Client: How can a nanobody cover the oily and aromatic side chains of this site while satisfying the charges among them? The target is the UPF0225 protein YchJ from Nitrosophilus labii, or possibly one domain of it.

Target: MAPDALTLMKSRYCAYATGKVHYIIKTTHPDNSDYTEDTKRWKEDIALFCKNTDFLKLTVLQFIDGKEEAYVTFSAILSSGELKEKSRFLKKDGKWLYVDGEFN

Starting nanobody: QVQLVESGGGLVQAGGTLKLSCAASGSVNLLFEMAWYRQAPGKQRELVASINIVGGTDYADSVKGRFTISKDNAENTLYLRMNSLKPEDTAVYYCKAFRFGPLGTLHYWGQGTQVTVSS

Modelled complex:
Amino acid sequence: MAPDALTLMKSRYCAYATGKVHYIIKTTHPDNSDYTEDTKRWKEDIALFCKNTDFLKLTVLQFIDGKEEAYVTFSAILSSGELKEKSRFLKKDGKWLYVDGEFN
Amino acid sequence: QVQLVESGGGLVQAGGTLKLSCAASGSVNLLFEMAWYRQAPGKQRELVASINIVGGTDYADSVKGRFTISKDNAENTLYLRMNSLKPEDTAVYYCKAFRFGPLGTLHYWGQGTQVTVSS
């Protein structure tokens, strides 16, 4: 269980980089638009993405902590290109979970 | 930012053929999957066909053998070739795409193009 949203963000990045599909699903907030109780297709899509993508570099740019809501802005270099995301996290039942992100 | 613009809809007689196009622009190199959805009046939007980054396709049972999805990666254009069209294929057809970011997904929709199949 991640102690803060920054630790959760880094752990999810590592999970994508190493193909830990169950961890990604477990740490996704129910308000995420991909969230579904029937996870079969969701798992398959994540696994295919992880298989076809290399995760090359992660740079944290900003962390805005909070009690129940937090944001992490970071830059990532993937084999498919560089992108920047401001990710939003919510606490649910004492656990930080990924909700959504803004991309540039 | 990804923009999707559909074209190629219109009126066609039953048994006819149409080819829909969806031009994708913006950050298109990161798209994981593109798809065609359709919505008939009074019905929920439904998946018609999808194609992913390795060329894997999926089709609704109602269109298998009649419709073909394809993508031109050089032009970033998604196609739907519709053969043996039936009145029940009448709907607004939407181009849809999604991508993974490093932590989640982002979804994009076109505005739709009308397909009307007369008996």

Consultant: It needs to match shape without burying unpaired charges. All structures here are models, and all effects on binding are predictions from them. Numbering is sequential along each chain. Mutated residues are the binder's, and the partners they touch are the target's.

Client: Take glycine in place of Leu30, which rests on Ser80 from CDR1, and methionine in place of CDR3's Gly104, which grazes Tyr16 and Tyr98.

Consultant: That ranks worse than the start. Met104 reaches Glu85, Tyr98, Gly101 and Phe103, but Gly30 nearly loses Ser80, and the binder's Phe100 and Leu103 lose contacts with Tyr16. Methionine may displace the loop.

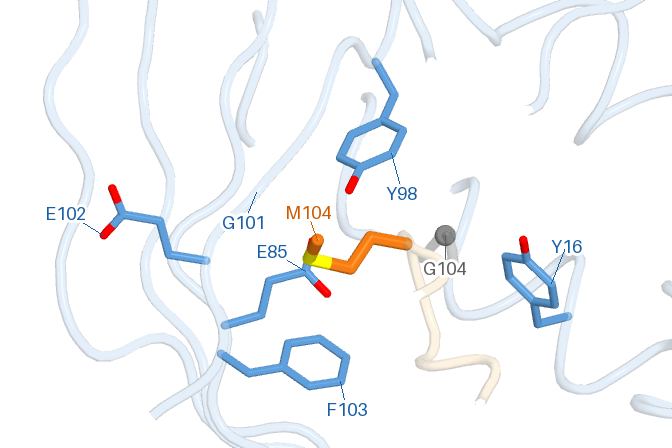
Methionine in place of Gly104 near target Tyr16, Tyr98 and Phe103, with old side chains gray, new ones orange and target residues blue. In every panel, a dashed line is a polar contact in that particular model; a bond that most other predictions lack is treated as absent in the text.

Client: What about threonine in place of Leu30, beside Ser80, and asparagine in place of Thr105, which hydrogen-bonds to Asp34?

Consultant: The predicted effect is negative. Both contacts persist, and the binder's Arg99 gains Leu83 while its Phe100 loses Tyr16. The cause is unclear.

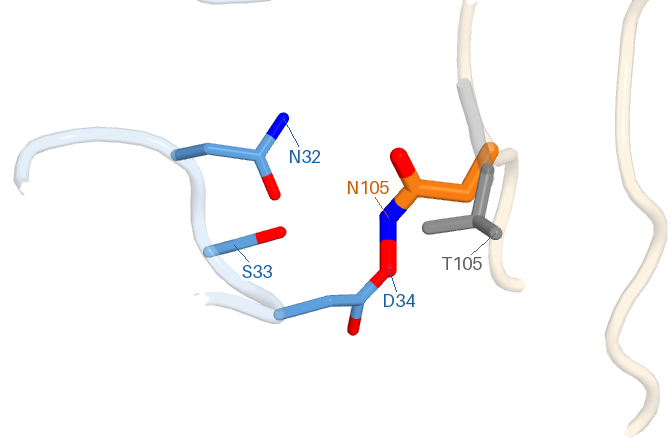
Asparagine in place of Thr105, with target Ser33 and Asp34.

Client: Consider arginine in place of Phe98, threonine in place of Gly101 and serine in place of Thr105. Phe98 skims Asp45, Gly101 skims Phe49 and Phe103, and Thr105 bonds to Asp34.

Consultant: This ranks better and becomes the best design so far. Arg98 forms salt bridges with Asp34 and Asp45, Thr101 lies against Leu83 and hydrogen-bonds to Glu85, and Ser105 keeps Asp34. Pairing those acids plausibly helps, though the mutations share the credit.

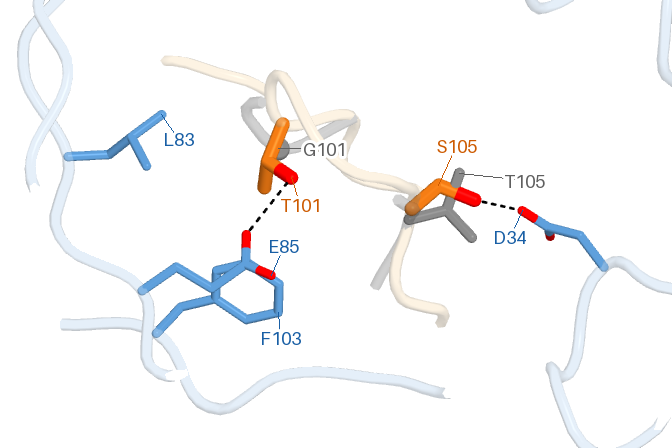
Threonine in place of Gly101 and serine in place of Thr105, with target Asp34, Leu83 and Glu85.

Client: From there, take proline in place of Val54, leucine in place of Gly104 and isoleucine in place of Leu106. Val54 in CDR2 meets Leu48, Gly104 brushes Arg12, Tyr16 and Tyr98, and Leu106 meets Phe103.

Consultant: They are computed to be strongly unfavorable, and no reliable binding arrangement emerges. Leucine may crowd position 104, or proline may distort CDR2.

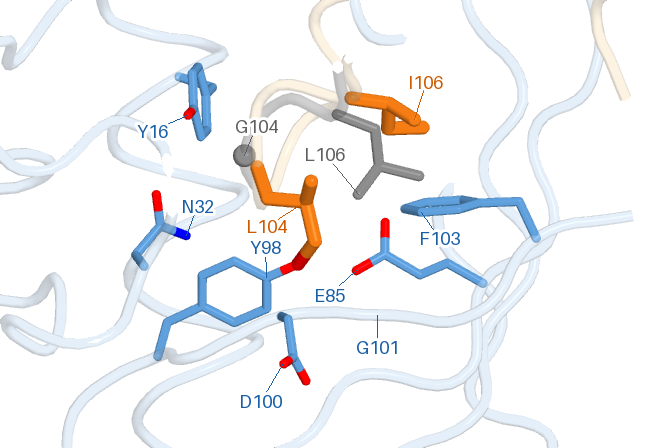
Leucine in place of Gly104 and isoleucine in place of Leu106, with target Tyr16, Tyr98 and Phe103.

Client: And lysine in place of Phe32, phenylalanine in place of Arg98 and phenylalanine in place of Ser105? Phe32 covers Asp45, Leu48 and Phe49, Arg98 pairs with Asp34 and Asp45, and Ser105 bonds to Asp34.

Consultant: That ranks far worse, and the model cannot place the binder with confidence. Putting a charge against oily residues and rings against acids probably mismatches both surfaces.

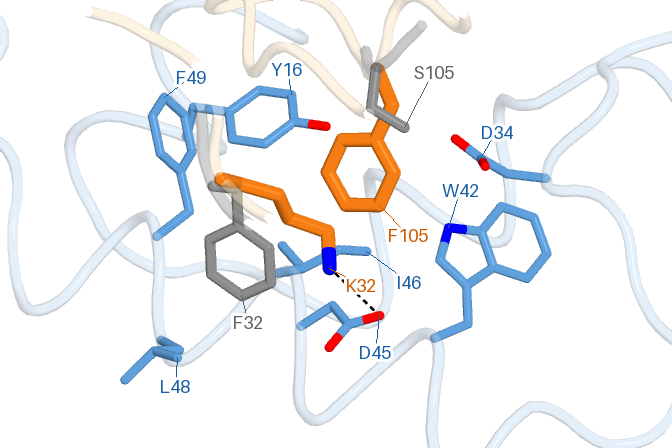
Lysine in place of Phe32 and phenylalanine in place of Ser105, with target Asp34, Leu48 and Phe49.

Client: Suppose we have threonine in place of Asn29, tyrosine in place of the binder's Asn52 and leucine in place of Tyr108. Asn29 grazes Ser80 through Glu82, Asn52 touches Leu48, and Tyr108 grazes Phe103.

Consultant: These are predicted to destabilize the complex. Thr29 only brushes Ser80, Tyr52 meets Arg41, and Leu108 has no lasting partner. The binder's Phe32 loses Leu48 and Phe49, which may explain the cost.

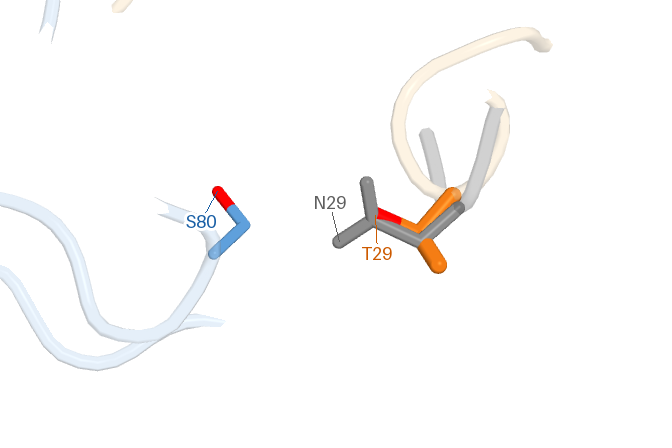
Threonine in place of Asn29 near target Ser80, with the old binder overlaid on the new pose.

Client: How about tyrosine in place of Thr101, which contacts Leu83 and Glu85, and valine in place of Tyr108, just touching Phe103?

Consultant: The pair ranks worse. Tyr101 lies against Leu83 and Phe103 but drops the Glu85 hydrogen bond, while Val108 loses contact. Threonine's hydroxyl may be better positioned for the acid.

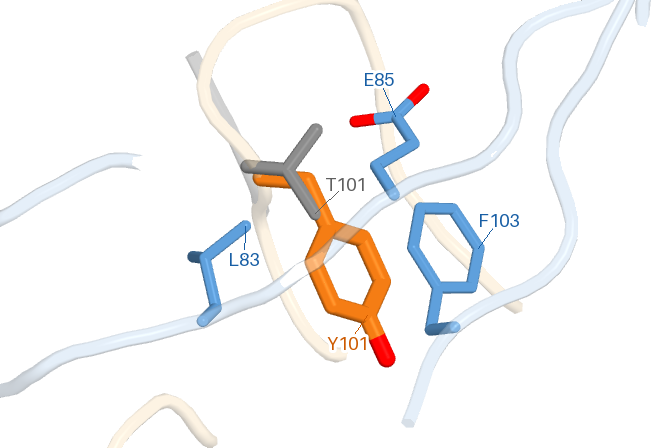
Tyrosine in place of Thr101, with target Leu83, Glu85 and Phe103.

Client: Take methionine in place of Ser27, tyrosine in place of Asn29 and aspartate in place of Gly104. Ser27 has no regular partner, Asn29 skims the Ser80 loop, and Gly104 skims Arg12, Tyr16 and Tyr98.

Consultant: The predicted effect is strongly negative, with no trustworthy pose. Methionine, leucine and aspartate at 104 all appear in poorer designs, suggesting that the loop needs glycine's smallness or flexibility, although other mutations accompany each.

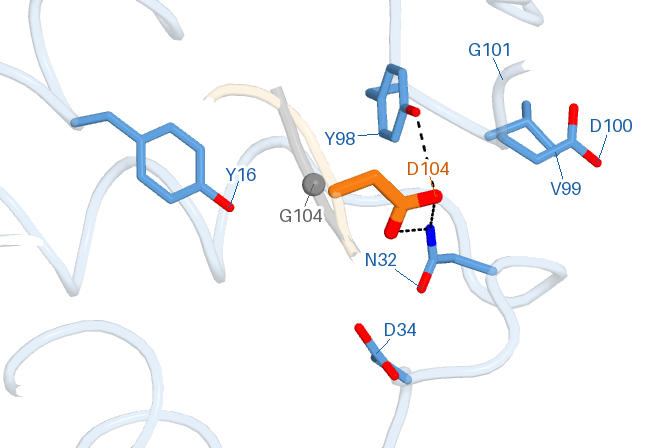
Aspartate in place of Gly104, with target Tyr16, Asp34 and Tyr98.

Client: What of glutamate in place of Leu30, isoleucine in place of Ser105 and isoleucine in place of Tyr108? Leu30 touches Ser80 and Leu83, Ser105 bonds to Asp34, and Tyr108 brushes Phe103.

Consultant: They are computed to be unfavorable. Ile108 settles against Phe103, but Glu30 keeps only Ser80, and Ile105 touches Asp34 without a hydrogen bond. CDR2 also loses the target's Leu48 and Asn52, so the cost may be spread out.

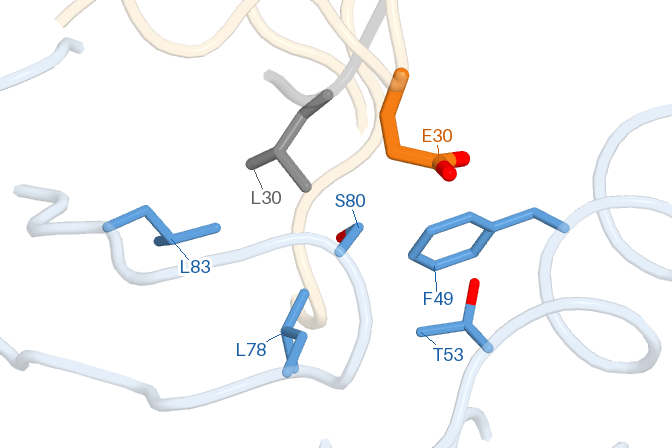
Glutamate in place of Leu30, with target Thr53, Ser80 and Leu83.

Client: Consider tyrosine in place of Leu106, tyrosine in place of His107 and tryptophan in place of Tyr108. Leu106 meets Phe103, His107 hydrogen-bonds to Asp34, and Tyr108 grazes Phe103.

Consultant: This design ranks worse. Tyr106 keeps Phe103 and bonds to the Gly101 backbone, and Tyr107 keeps Asp34. Trp108 finds no partner and the binder's Leu30 loses Leu83, but these small losses offer no clear explanation.

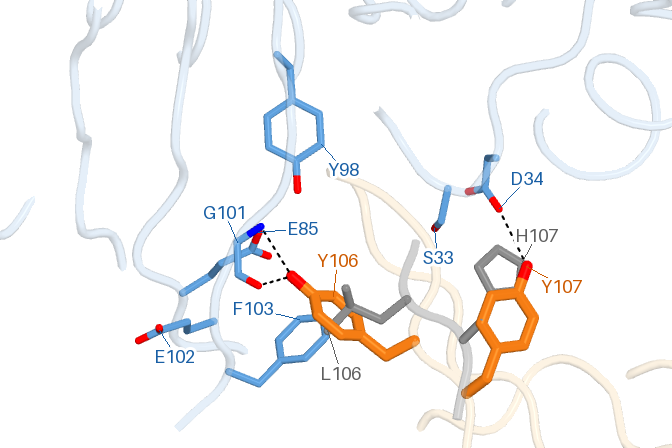
Tyrosine in place of Leu106 and of His107, with target Asp34, Gly101 and Phe103.

Client: And glutamine in place of Asp58, glycine in place of Arg98 and tyrosine in place of Phe100? Asp58 pairs with Arg41, Arg98 with Asp34 and Asp45, and Phe100 nestles among Tyr16, Asp45, Ile46 and Phe49.

Consultant: Together they are predicted to destabilize the complex greatly. Gln58 hardly reaches Arg41, Gly98 loses contact, and Tyr100 keeps only Asp45 and Phe49. The lost salt bridges and thinner packing probably both matter.

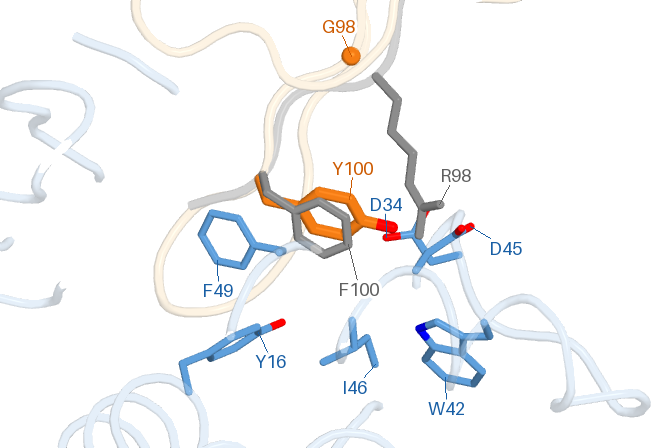
Tyrosine in place of Phe100 and glycine in place of Arg98, with target Asp34, Asp45 and Phe49.

Client: Take serine in place of Asn29, at the edge of the Ser80 loop, and aspartate in place of His107, which bonds to Asp34.

Consultant: The predicted effect is negative. Ser29 gains a hydrogen bond to the Ser80 backbone, but Asp107 loses Asp34, plausibly because two acids repel.

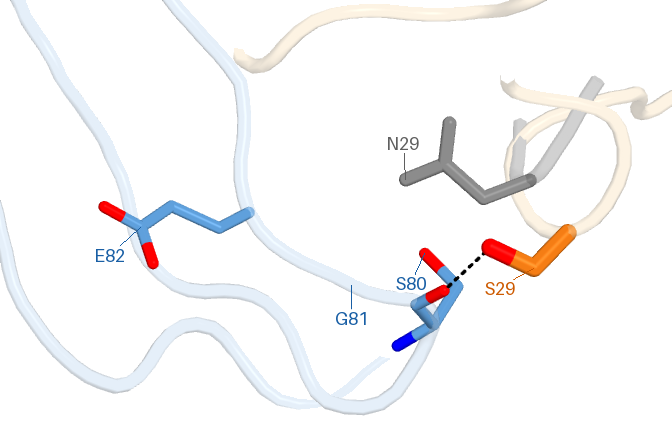
Serine in place of Asn29, with target Ser80, Gly81 and Glu82.

Client: What about leucine in place of Asn29, alanine in place of Leu30 and glutamate in place of Ile53? Asn29 grazes Ser80, Leu30 rests on Ser80 and Leu83, and Ile53 touches the target's Asn52.

Consultant: That ranks worse. None of the three holds a contact, and the binder's Phe32 leaves Asp45, Leu48 and Phe49. This side of the interface seems to lift away.

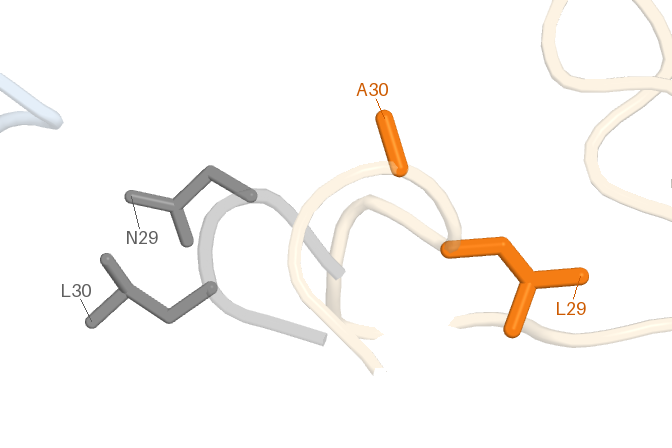
Alanine in place of Leu30 and leucine in place of Asn29, with the old binder overlaid on the new pose and no target residue near enough to draw.

Client: Suppose we have arginine in place of Leu30, on Ser80 and Leu83, and phenylalanine in place of Leu106, on Phe103.

Consultant: This is computed to be favorable, making it the best design so far. Arg30 keeps Ser80, while Phe106 spreads across Glu85, Gly101, Glu102 and Phe103. Broader coverage may help, though tyrosine there belongs to a poorer design, and arginine's share is unknown.

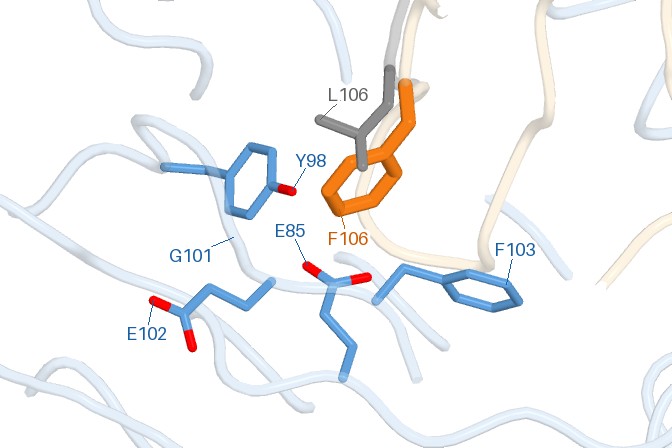
Phenylalanine in place of Leu106, with target Glu85, Gly101, Glu102 and Phe103.

Client: Now take leucine in place of Thr101, isoleucine in place of Pro102 and glutamate in place of Phe106. Thr101 bonds to Glu85, Pro102 sits among Tyr13, Phe55, Phe74, Leu78 and Leu83, and Phe106 covers Glu85 and Gly101 through Phe103.

Consultant: The design ranks far worse. Leu101 touches Glu85 without bonding, Ile102 loses Phe55 and Leu78 despite gaining Ala76 and a backbone bond to Glu85, and Glu106 scarcely makes contact. The binder's Phe100 loses Tyr16, Asp45 and Ile46. Removing proline may reshape the loop, and nearby acids may repel glutamate.

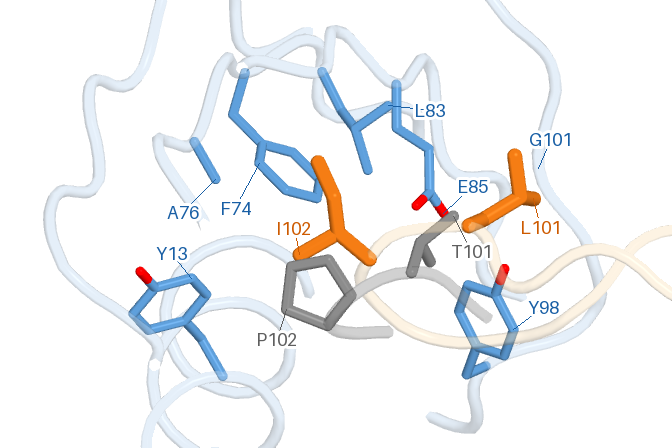
Isoleucine in place of Pro102 and leucine in place of Thr101, with target Tyr13, Phe74, Leu83 and Glu85.

Client: How about isoleucine in place of Leu31, tryptophan in place of Arg99 and leucine in place of Phe106? Leu31 has no steady partner, Arg99 touches Phe103, and Phe106 spans Glu85 and Gly101 through Phe103.

Consultant: They are predicted to stabilize the complex, giving a new best design so far. Ile31 stays out of contact, Trp99 lies against Phe103, and Leu106 keeps all four partners, so that coverage needs no ring. The binder's Val2 gains Phe103 and its Arg30 bonds to Thr53. Aromatic packing by tryptophan may contribute.

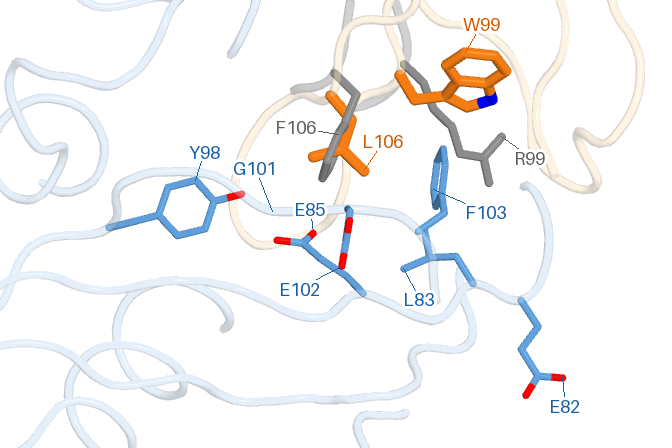
Leucine in place of Phe106 and tryptophan in place of Arg99, with target Glu85, Glu102 and Phe103.

Client: And aspartate in place of Ser50, which brushes Arg41, with valine in place of Trp99, on Phe103?

Consultant: The predicted effect is negative, although Asp50 forms a salt bridge with Arg41 and Val99 still touches Phe103. The binder's Val2 loses Phe103, and its Arg30 trades bonds to the target's Asn52 and Thr53 for one to Glu82. Valine may cover Phe103 too sparsely.

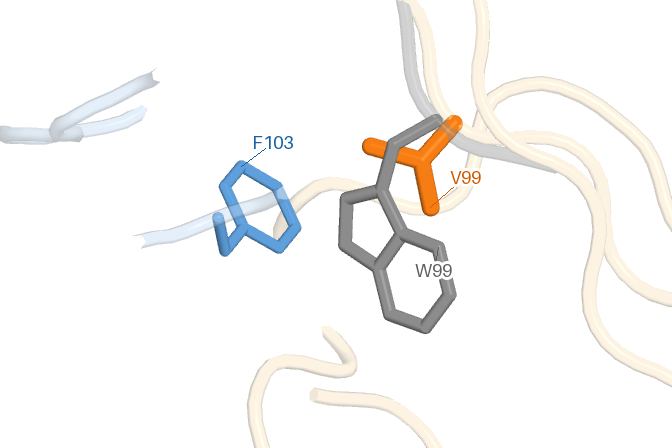
Valine in place of Trp99, with target Phe103.

Client: Which design is best overall?

Consultant: The one carrying Arg30, Ile31, Arg98, Trp99, Thr101 and Ser105, with Leu106 restored. It ranks far better than the start, and its interface is modelled with confidence.

Best design: QVQLVESGGGLVQAGGTLKLSCAASGSVNRIFEMAWYRQAPGKQRELVASINIVGGTDYADSVKGRFTISKDNAENTLYLRMNSLKPEDTAVYYCKARWFTPLGSLHYWGQGTQVTVSS

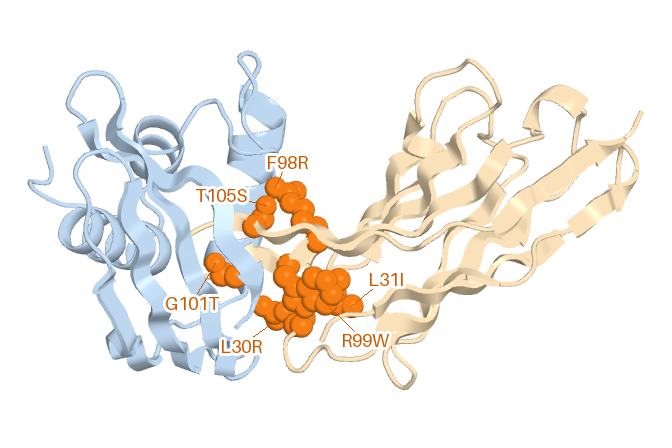
The final complex, with the target pale blue, the binder pale orange and side chains differing from the start as orange spheres.

Client: So what does this target want?

Consultant: The predictions favor a hydrophobic CDR3 tip: Phe100 against the target's Tyr16, Ile46 and Phe49, Pro102 among its Tyr13, Phe74 and Leu83, and Leu103 against its Met9 and Tyr98, followed by glycine at 104. The binder's Trp99 and Leu106 cover the target's Phe103, while Phe32 covers its Leu48 and Phe49.

Around that core, they favor arginine at 98 for the target's Asp34 and Asp45, acids at 33 and 58 for its Arg41, and hydrogen-bond donors at 101 for its Glu85, at 105 and 107 for its Asp34, and at 30 for its Thr53. With mutations always grouped, single-position lessons remain inferences, but the predictions argue against side chains at 104, acids at 106 or 107, oily residues at 105, and anything that unseats the binder's Phe32 or Phe100.